# Reading an Antibody Interface on a VbhA Domain Protein

The binder covers an extended loop and the neighbouring helices of an antitoxin VbhA domain-containing protein from Paenibacillus, a surface mixing charged and hydrophobic side chains.

Target: MAVKKTLKTEARSISAPRYALDELETHAKELFEVRAEVLAGAMYGADGELFTVTEVKERIQQFMKAKVD

Starting antibody Fv: VH: QVQLVQSGAEVKKPGASVKVSCRASGYTSSNLDISWVRQAPGQGLEWMGWINSYDGDADYSQKLQGRVTMTTDTSTNTVYMELRTLQSDDTAVYYCARSLLYPDNGLYVYLIYVWGQGTTVTVSS VL: DVVMTQSPLSLPVTLGQPASISCRSSQSLLSSDGKSYLNWFQQGPGQSPRRLIYKASNRASGVPDRFSGSGSGTDFTLKISRVEAEDVGVYYCMQALNIVATFGGGTKVEIK

Here is the predicted structure of the unmutated complex.
Amino acid sequence: MAVKKTLKTEARSISAPRYALDELETHAKELFEVRAEVLAGAMYGADGELFTVTEVKERIQQFMKAKVD
Amino acid sequence: QVQLVQSGAEVKKPGASVKVSCRASGYTSSNLDISWVRQAPGQGLEWMGWINSYDGDADYSQKLQGRVTMTTDTSTNTVYMELRTLQSDDTAVYYCARSLLYPDNGLYVYLIYVWGQGTTVTVSS
Amino acid sequence: DVVMTQSPLSLPVTLGQPASISCRSSQSLLSSDGKSYLNWFQQGPGQSPRRLIYKASNRASGVPDRFSGSGSGTDFTLKISRVEAEDVGVYYCMQALNIVATFGGGTKVEIK
């Protein structure tokens, strides 16, 4: 049985950690299950230098939908 | 590439404190989220804690709570781990490790992917 | 706390032969997304640990394909299909599903 830990991480989700795109690209497969090229395409033209993992996931999802269309 | 370079070996007496530094390079972010892991001679790896550079807080292992403090200095891209009231069983190699934290299904997941070279701390009378 | 138990503690192998290391978790590492958040690390003599496997079965970048991971939930296996001299060292499993990491006790791989 897993024990939930909800305190600091929930507060940090509101102010979630931000990472540089080049660091996130190094781990694109592990974090997002895409190749680094797909992440780079999804993040093309994004404002700012630092991103949360959630922001990048959302942009990848939109990017993959647009490519189908 | 992210690289982590730690301060040199320390010899301490019981009751003293040690402060190990870990300097990060190879990325442009001021994010200094770092985990600390130690390894006593002939023993396995033991997680000590993790520091969140955003709010400056840390999560420490229950075993070390009250004796350990982790801090950051963004001007030098350095993280510090201070362990107080040293005992002989604190003799170990101390590693810093770059870790990314992210939410997943209401739980927290982190990724450790780069380790420092280790800092040997010897506590002896 | 999640307890991670490895076996064997010591594994002498002949060069070129396979090796197999077990890791068992006291709690399931399976998330609702169907993935098990189990890592494997290798530590060569006098060296820092290096990550081999993430999410039970995925090789980290630069890890040779002779290393493979399998298992789900509570039972996991690391296999080396043909042991090479550079593979000596201690192997650790680690749970990564929670902010507090927990390592197994290690398995020492030696060439006999």

The structures and binding effects described here, however plausible, are computed rather than measured. Numbering runs sequentially along each chain. HC and LC mark the binder's heavy and light chains, and unprefixed residues belong to the target. Each mutant is built on, and compared with, the best design so far.

## 1. HC R98G + HC L107V + LC Y54L

This mutant gives a large predicted loss. Originally, HC R98 in CDR-H3 forms a salt bridge with E23, HC L107 rests against K4, and framework residue LC Y54 lies against E30. Glycine cannot supply that charge, but the mutant has no reliable pose in which to trace the cause. The starting design stays.

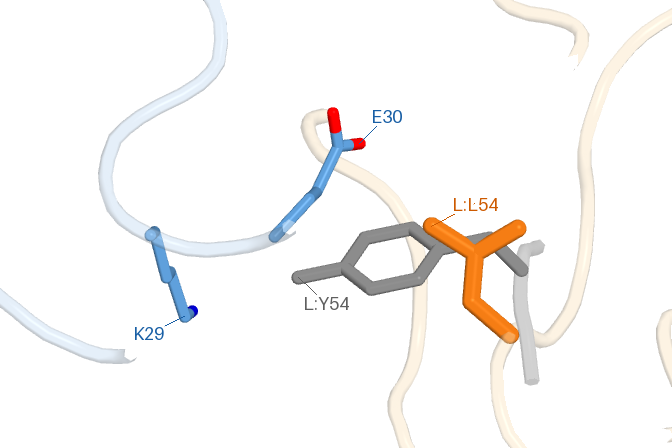
LC Y54L near K29 and E30, with the old side chain gray, the new one orange and target residues blue. The close-ups each come from a single predicted structure, whose polar contacts are dashed; the text goes by what most predictions agree on, which may be fewer bonds.

## 2. HC N31A + HC D33V + HC L111Q

The predicted effect is positive, and all three changes carry forward. In CDR-H1, HC A31 meets L50, replacing the asparagine's contact with Y19 and hydrogen bond to the R18 backbone. HC V33 packs against P17 and Y19, which aspartate only grazed. In CDR-H3, HC Q111 largely gives up leucine's contacts with H27 and E30. The pose shifts, and a better hydrophobic match plausibly helps, though no change is isolated.

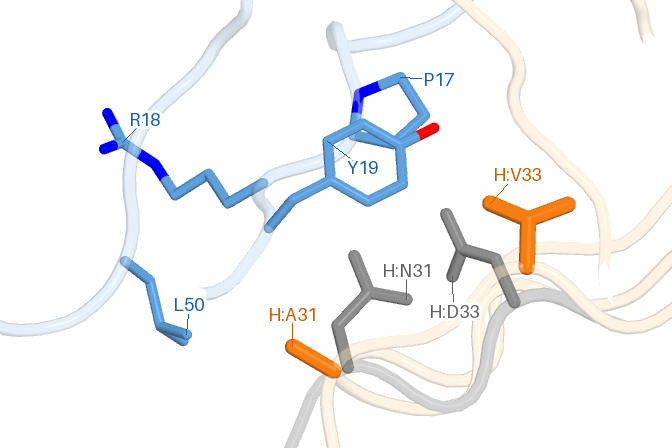
HC N31A + HC D33V near P17, R18, Y19 and L50, with the old binder laid onto the new pose.

## 3. HC Y102F

A predicted loss follows, so tyrosine stays. Either ring at this CDR-H3 position packs against L31 and V53, while elsewhere LC I99 loses contact with A11. The hydroxyl appears to matter, but the contacts do not show why.

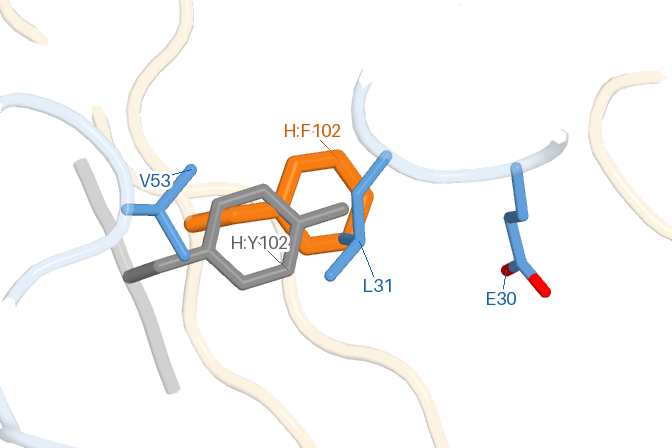
HC Y102F beside E30, L31 and V53.

## 4. HC T28S

Here we see a predicted gain, and the change is kept. Threonine in CDR-H1 hardly reaches D22, whereas serine hydrogen-bonds to it, with a backbone bond as well. HC Y27 also gains packing on T26, and HC Y54 on R18. Shedding a methyl group probably lets the loop settle closer.

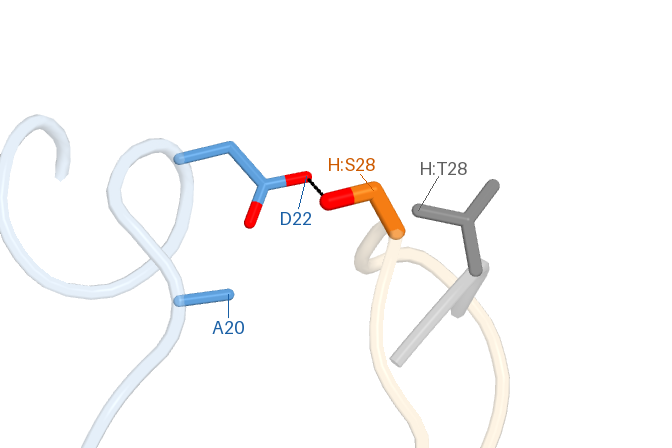
HC T28S beside A20 and D22.

## 5. HC L101G + LC Y54A

The predicted effect is strongly negative, and mutant 4 remains the best design so far. Glycine keeps the backbone hydrogen bond from HC position 101 to Y19 but loses leucine's packing on I14 and P17. LC A54 scarcely reaches E30. The pose shifts, and new hydrogen bonds to S15 apparently cannot replace the lost contacts.

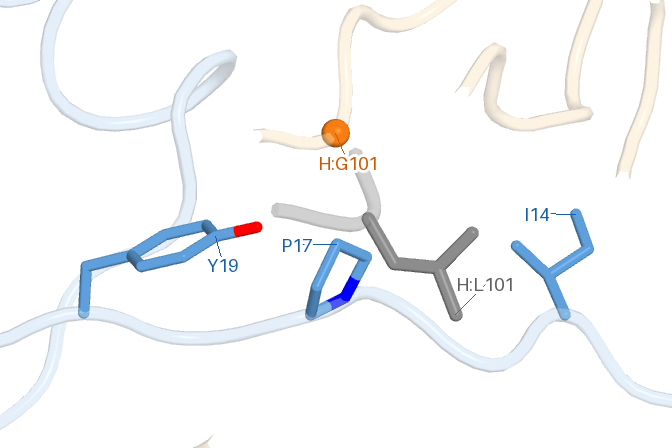
HC L101G with I14, P17 and Y19.

## 6. HC S28Y + HC S29N + HC Y113F

These changes bring a large predicted loss and are dropped. The bonds from HC S28 to D22 vanish, and neither enlarged CDR-H1 residue holds a steady contact. HC F113 still meets H27 but lacks the hydroxyl that bonded to E23. Lost hydrogen bonds to both acids may explain the result.

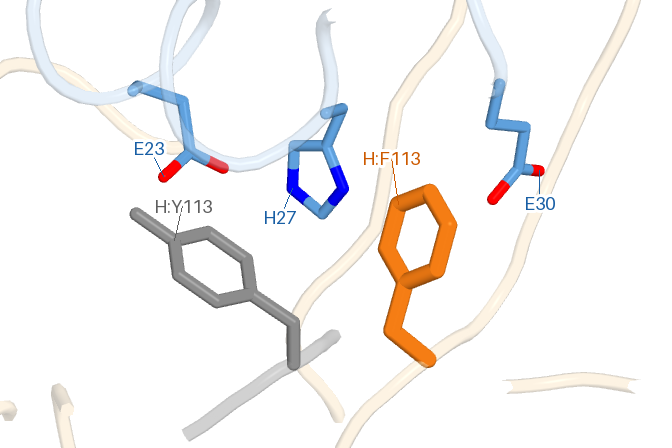
HC Y113F near E23, H27 and E30.

## 7. HC Y27H + HC Y102N

The predicted effect is sharply negative, so both tyrosines stay. HC Y27 lies across D22, E23 and T26 and hydrogen-bonds to T26, while histidine merely brushes D22. HC N102 keeps V53 and bonds to K57 but loses L31. Smaller polar residues seem to cover these helices less well.

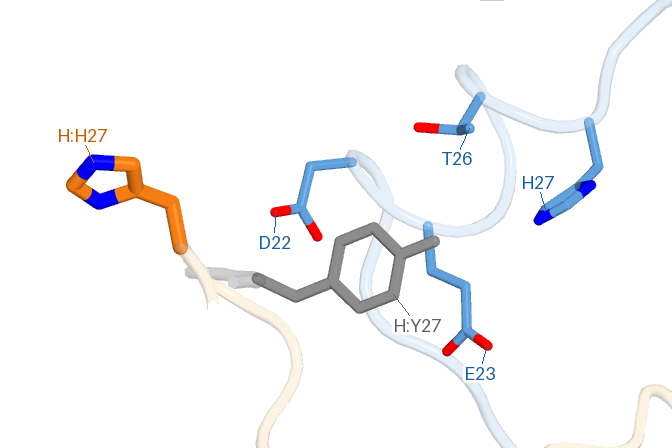
HC Y27H against D22, E23, T26 and H27.

## 8. HC Y27F + LC K35R + LC I99T

This combination is a predicted loss and is set aside. HC F27 preserves the ring's packing but cannot hydrogen-bond to T26. LC R35 in CDR-L1 maintains the salt bridge with E33, while LC T99 in CDR-L3 gives up most of isoleucine's contact with I14. Either missing interaction could contribute.

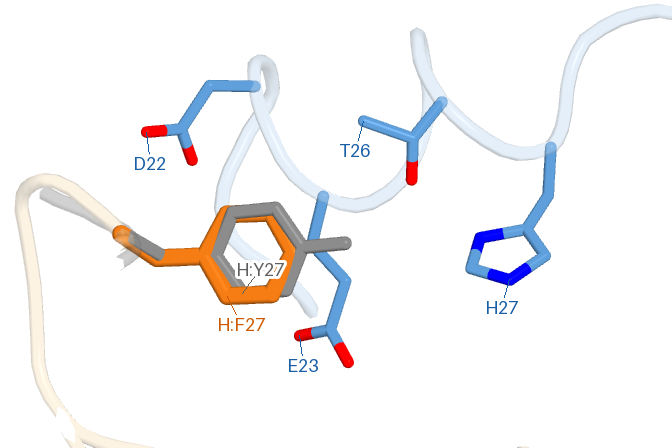
HC Y27F against D22, E23, T26 and H27.

## 9. LC D33E

The predicted effect is neutral, and the change is not kept. Neither acid at this CDR-L1 position touches the target steadily, so the extra length likely has nothing to act on.

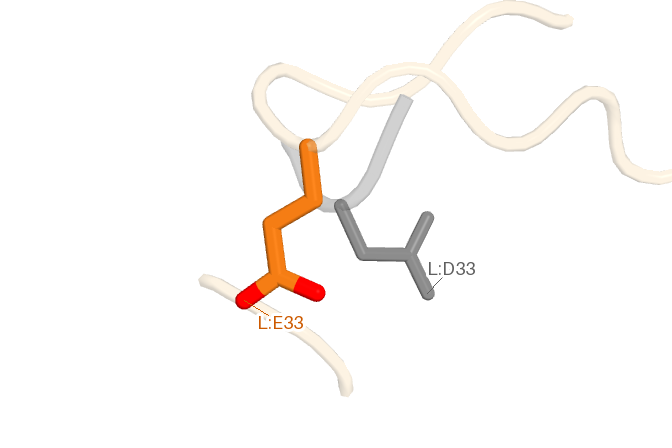
LC D33E, with no target residue close enough to draw.

## 10. HC S29G + HC Y108F

Predicted binding is essentially unchanged, and mutant 4 still stands. HC position 29 makes only glancing contacts either way. In CDR-H3, HC F108 loses tyrosine's hydrogen bond to the I14 backbone but packs on A16 as well as I14, which may compensate.

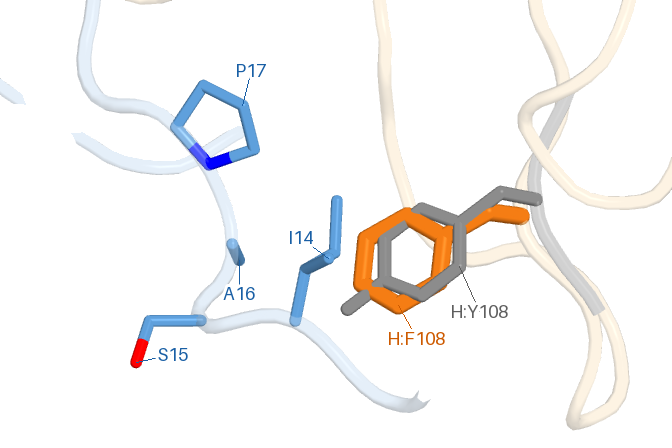
HC Y108F along I14, S15, A16 and P17.

## 11. HC L101F + HC Y102L + HC Y113Q

A large predicted loss results, and none is kept. HC F101 retains P17 and the Y19 bond but loses I14, and HC L102 holds L31 without V53. HC Q113 trades the bond to E23 for bonds to H27 and E30. The pose shifts and CDR-H1 loses contacts too, suggesting that shape matters beyond hydrophobicity.

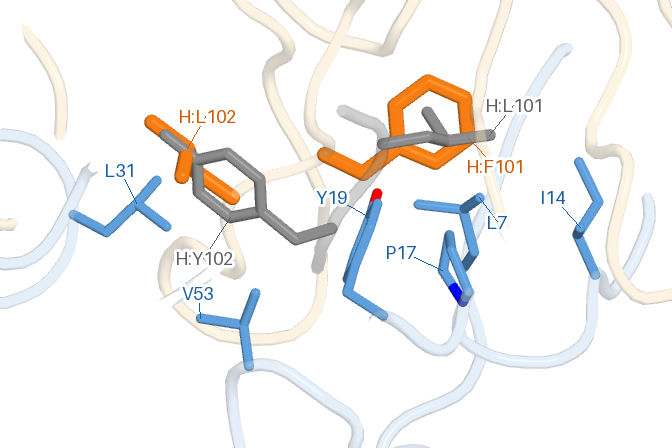
HC L101F + HC Y102L among I14, P17, Y19, L31 and V53.

## 12. HC S28T + HC A31N + HC V33D

The predicted effect is strongly negative, and the changes are discarded. All three restore starting residues. HC N31 regains the R18 backbone bond, but the bonds to D22 disappear, along with packing on L50, P17 and Y19. This supports the earlier CDR-H1 changes as a group.

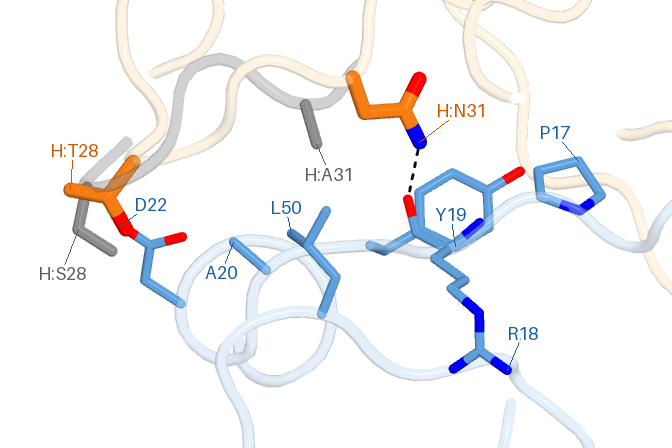
HC S28T + HC A31N near R18, A20, D22 and L50.

## 13. HC D59S + HC Y108R

This pair yields a large predicted loss and is not adopted. Serine in CDR-H2 removes the salt bridge from HC D59 to R12, and HC D57 loses its own as the pose shifts. HC R108 still bonds to the I14 backbone but packs on A11 instead of I14. Removing an acid and adding a base probably suits this positively charged loop poorly.

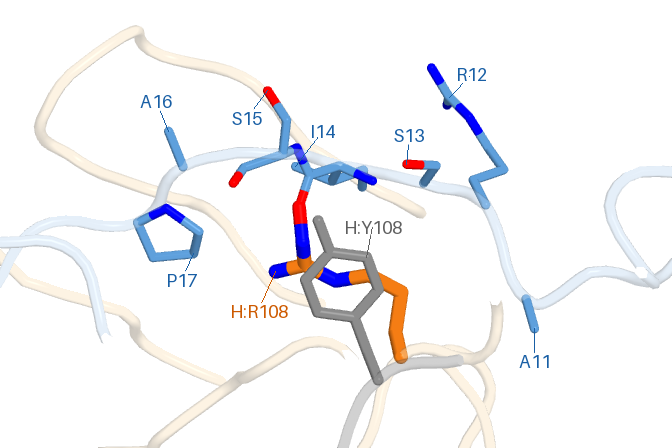
HC Y108R along the loop from A11 to P17.

## 14. HC Y54R + HC Y102I

The outcome is a large predicted loss, leaving mutant 4 in place. In CDR-H2, HC R54 keeps L50 but loses R18, perhaps through charge repulsion. HC I102 reaches L31 but not V53, and the shifted pose breaks the bonds from HC S28 to D22.

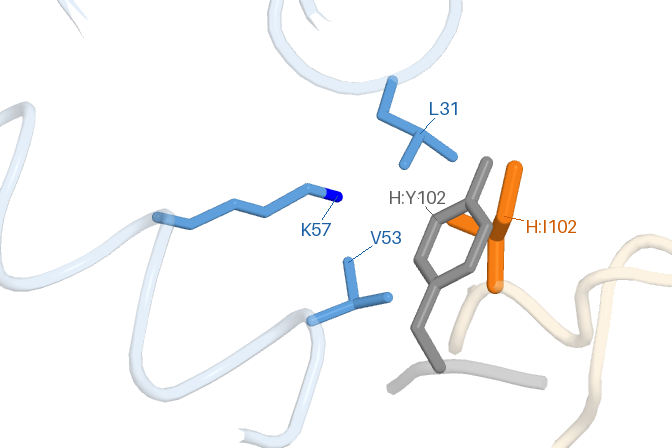
HC Y102I near L31, V53 and K57.

## 15. HC D57E + HC L107R

The predicted effect is positive, and both changes are kept. In CDR-H2, HC E57 exchanges aspartate's salt bridge with R12 for packing on I14 and a hydrogen bond to the S15 backbone. LC I99 gains contact with R12. HC position 107 has no steady contact before or after, so glutamate's longer reach is the likelier cause, though it is not tested alone.

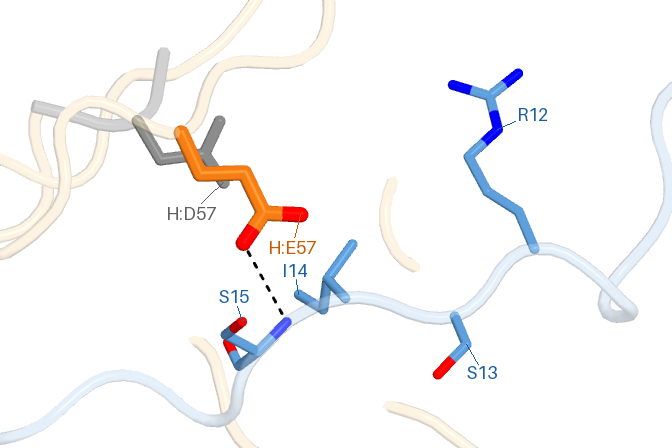
HC D57E beside R12, S13, I14 and S15.

## What the predictions favor

Mutant 15 is the best design overall, a large predicted gain over the start. It carries HC T28S + HC N31A + HC D33V + HC D57E + HC L107R + HC L111Q.

Final design: VH: QVQLVQSGAEVKKPGASVKVSCRASGYSSSALVISWVRQAPGQGLEWMGWINSYDGEADYSQKLQGRVTMTTDTSTNTVYMELRTLQSDDTAVYYCARSLLYPDNGRYVYQIYVWGQGTTVTVSS VL: DVVMTQSPLSLPVTLGQPASISCRSSQSLLSSDGKSYLNWFQQGPGQSPRRLIYKASNRASGVPDRFSGSGSGTDFTLKISRVEAEDVGVYYCMQALNIVATFGGGTKVEIK

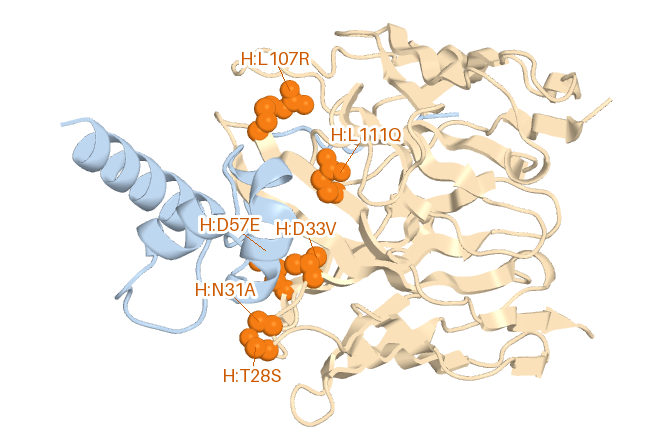
The final complex, with the target pale blue, the binder pale orange and side chains that differ from the start as orange spheres.

The predictions favor nonpolar packing on I14, P17, Y19 and L50, supplied by HC A31, HC V33, HC L101 and LC I99, with aromatic rings at HC positions 54 and 108. Along the helices they favor tyrosine at HC positions 27, 102 and 113, and a small serine at HC position 28 to bond with D22.

Complementary charges complete the modelled interface: HC D59 with R12, HC R98 with E23, HC D104 with K57, LC R51 with E30 and LC K35 with E33. HC E57 reaches the loop backbone at S15.

Most evidence comes from combined changes, but it argues against enlarging HC position 28, replacing HC Y102, stripping the side chains from HC L101 or HC R98, and placing positive charge near R12 or R18.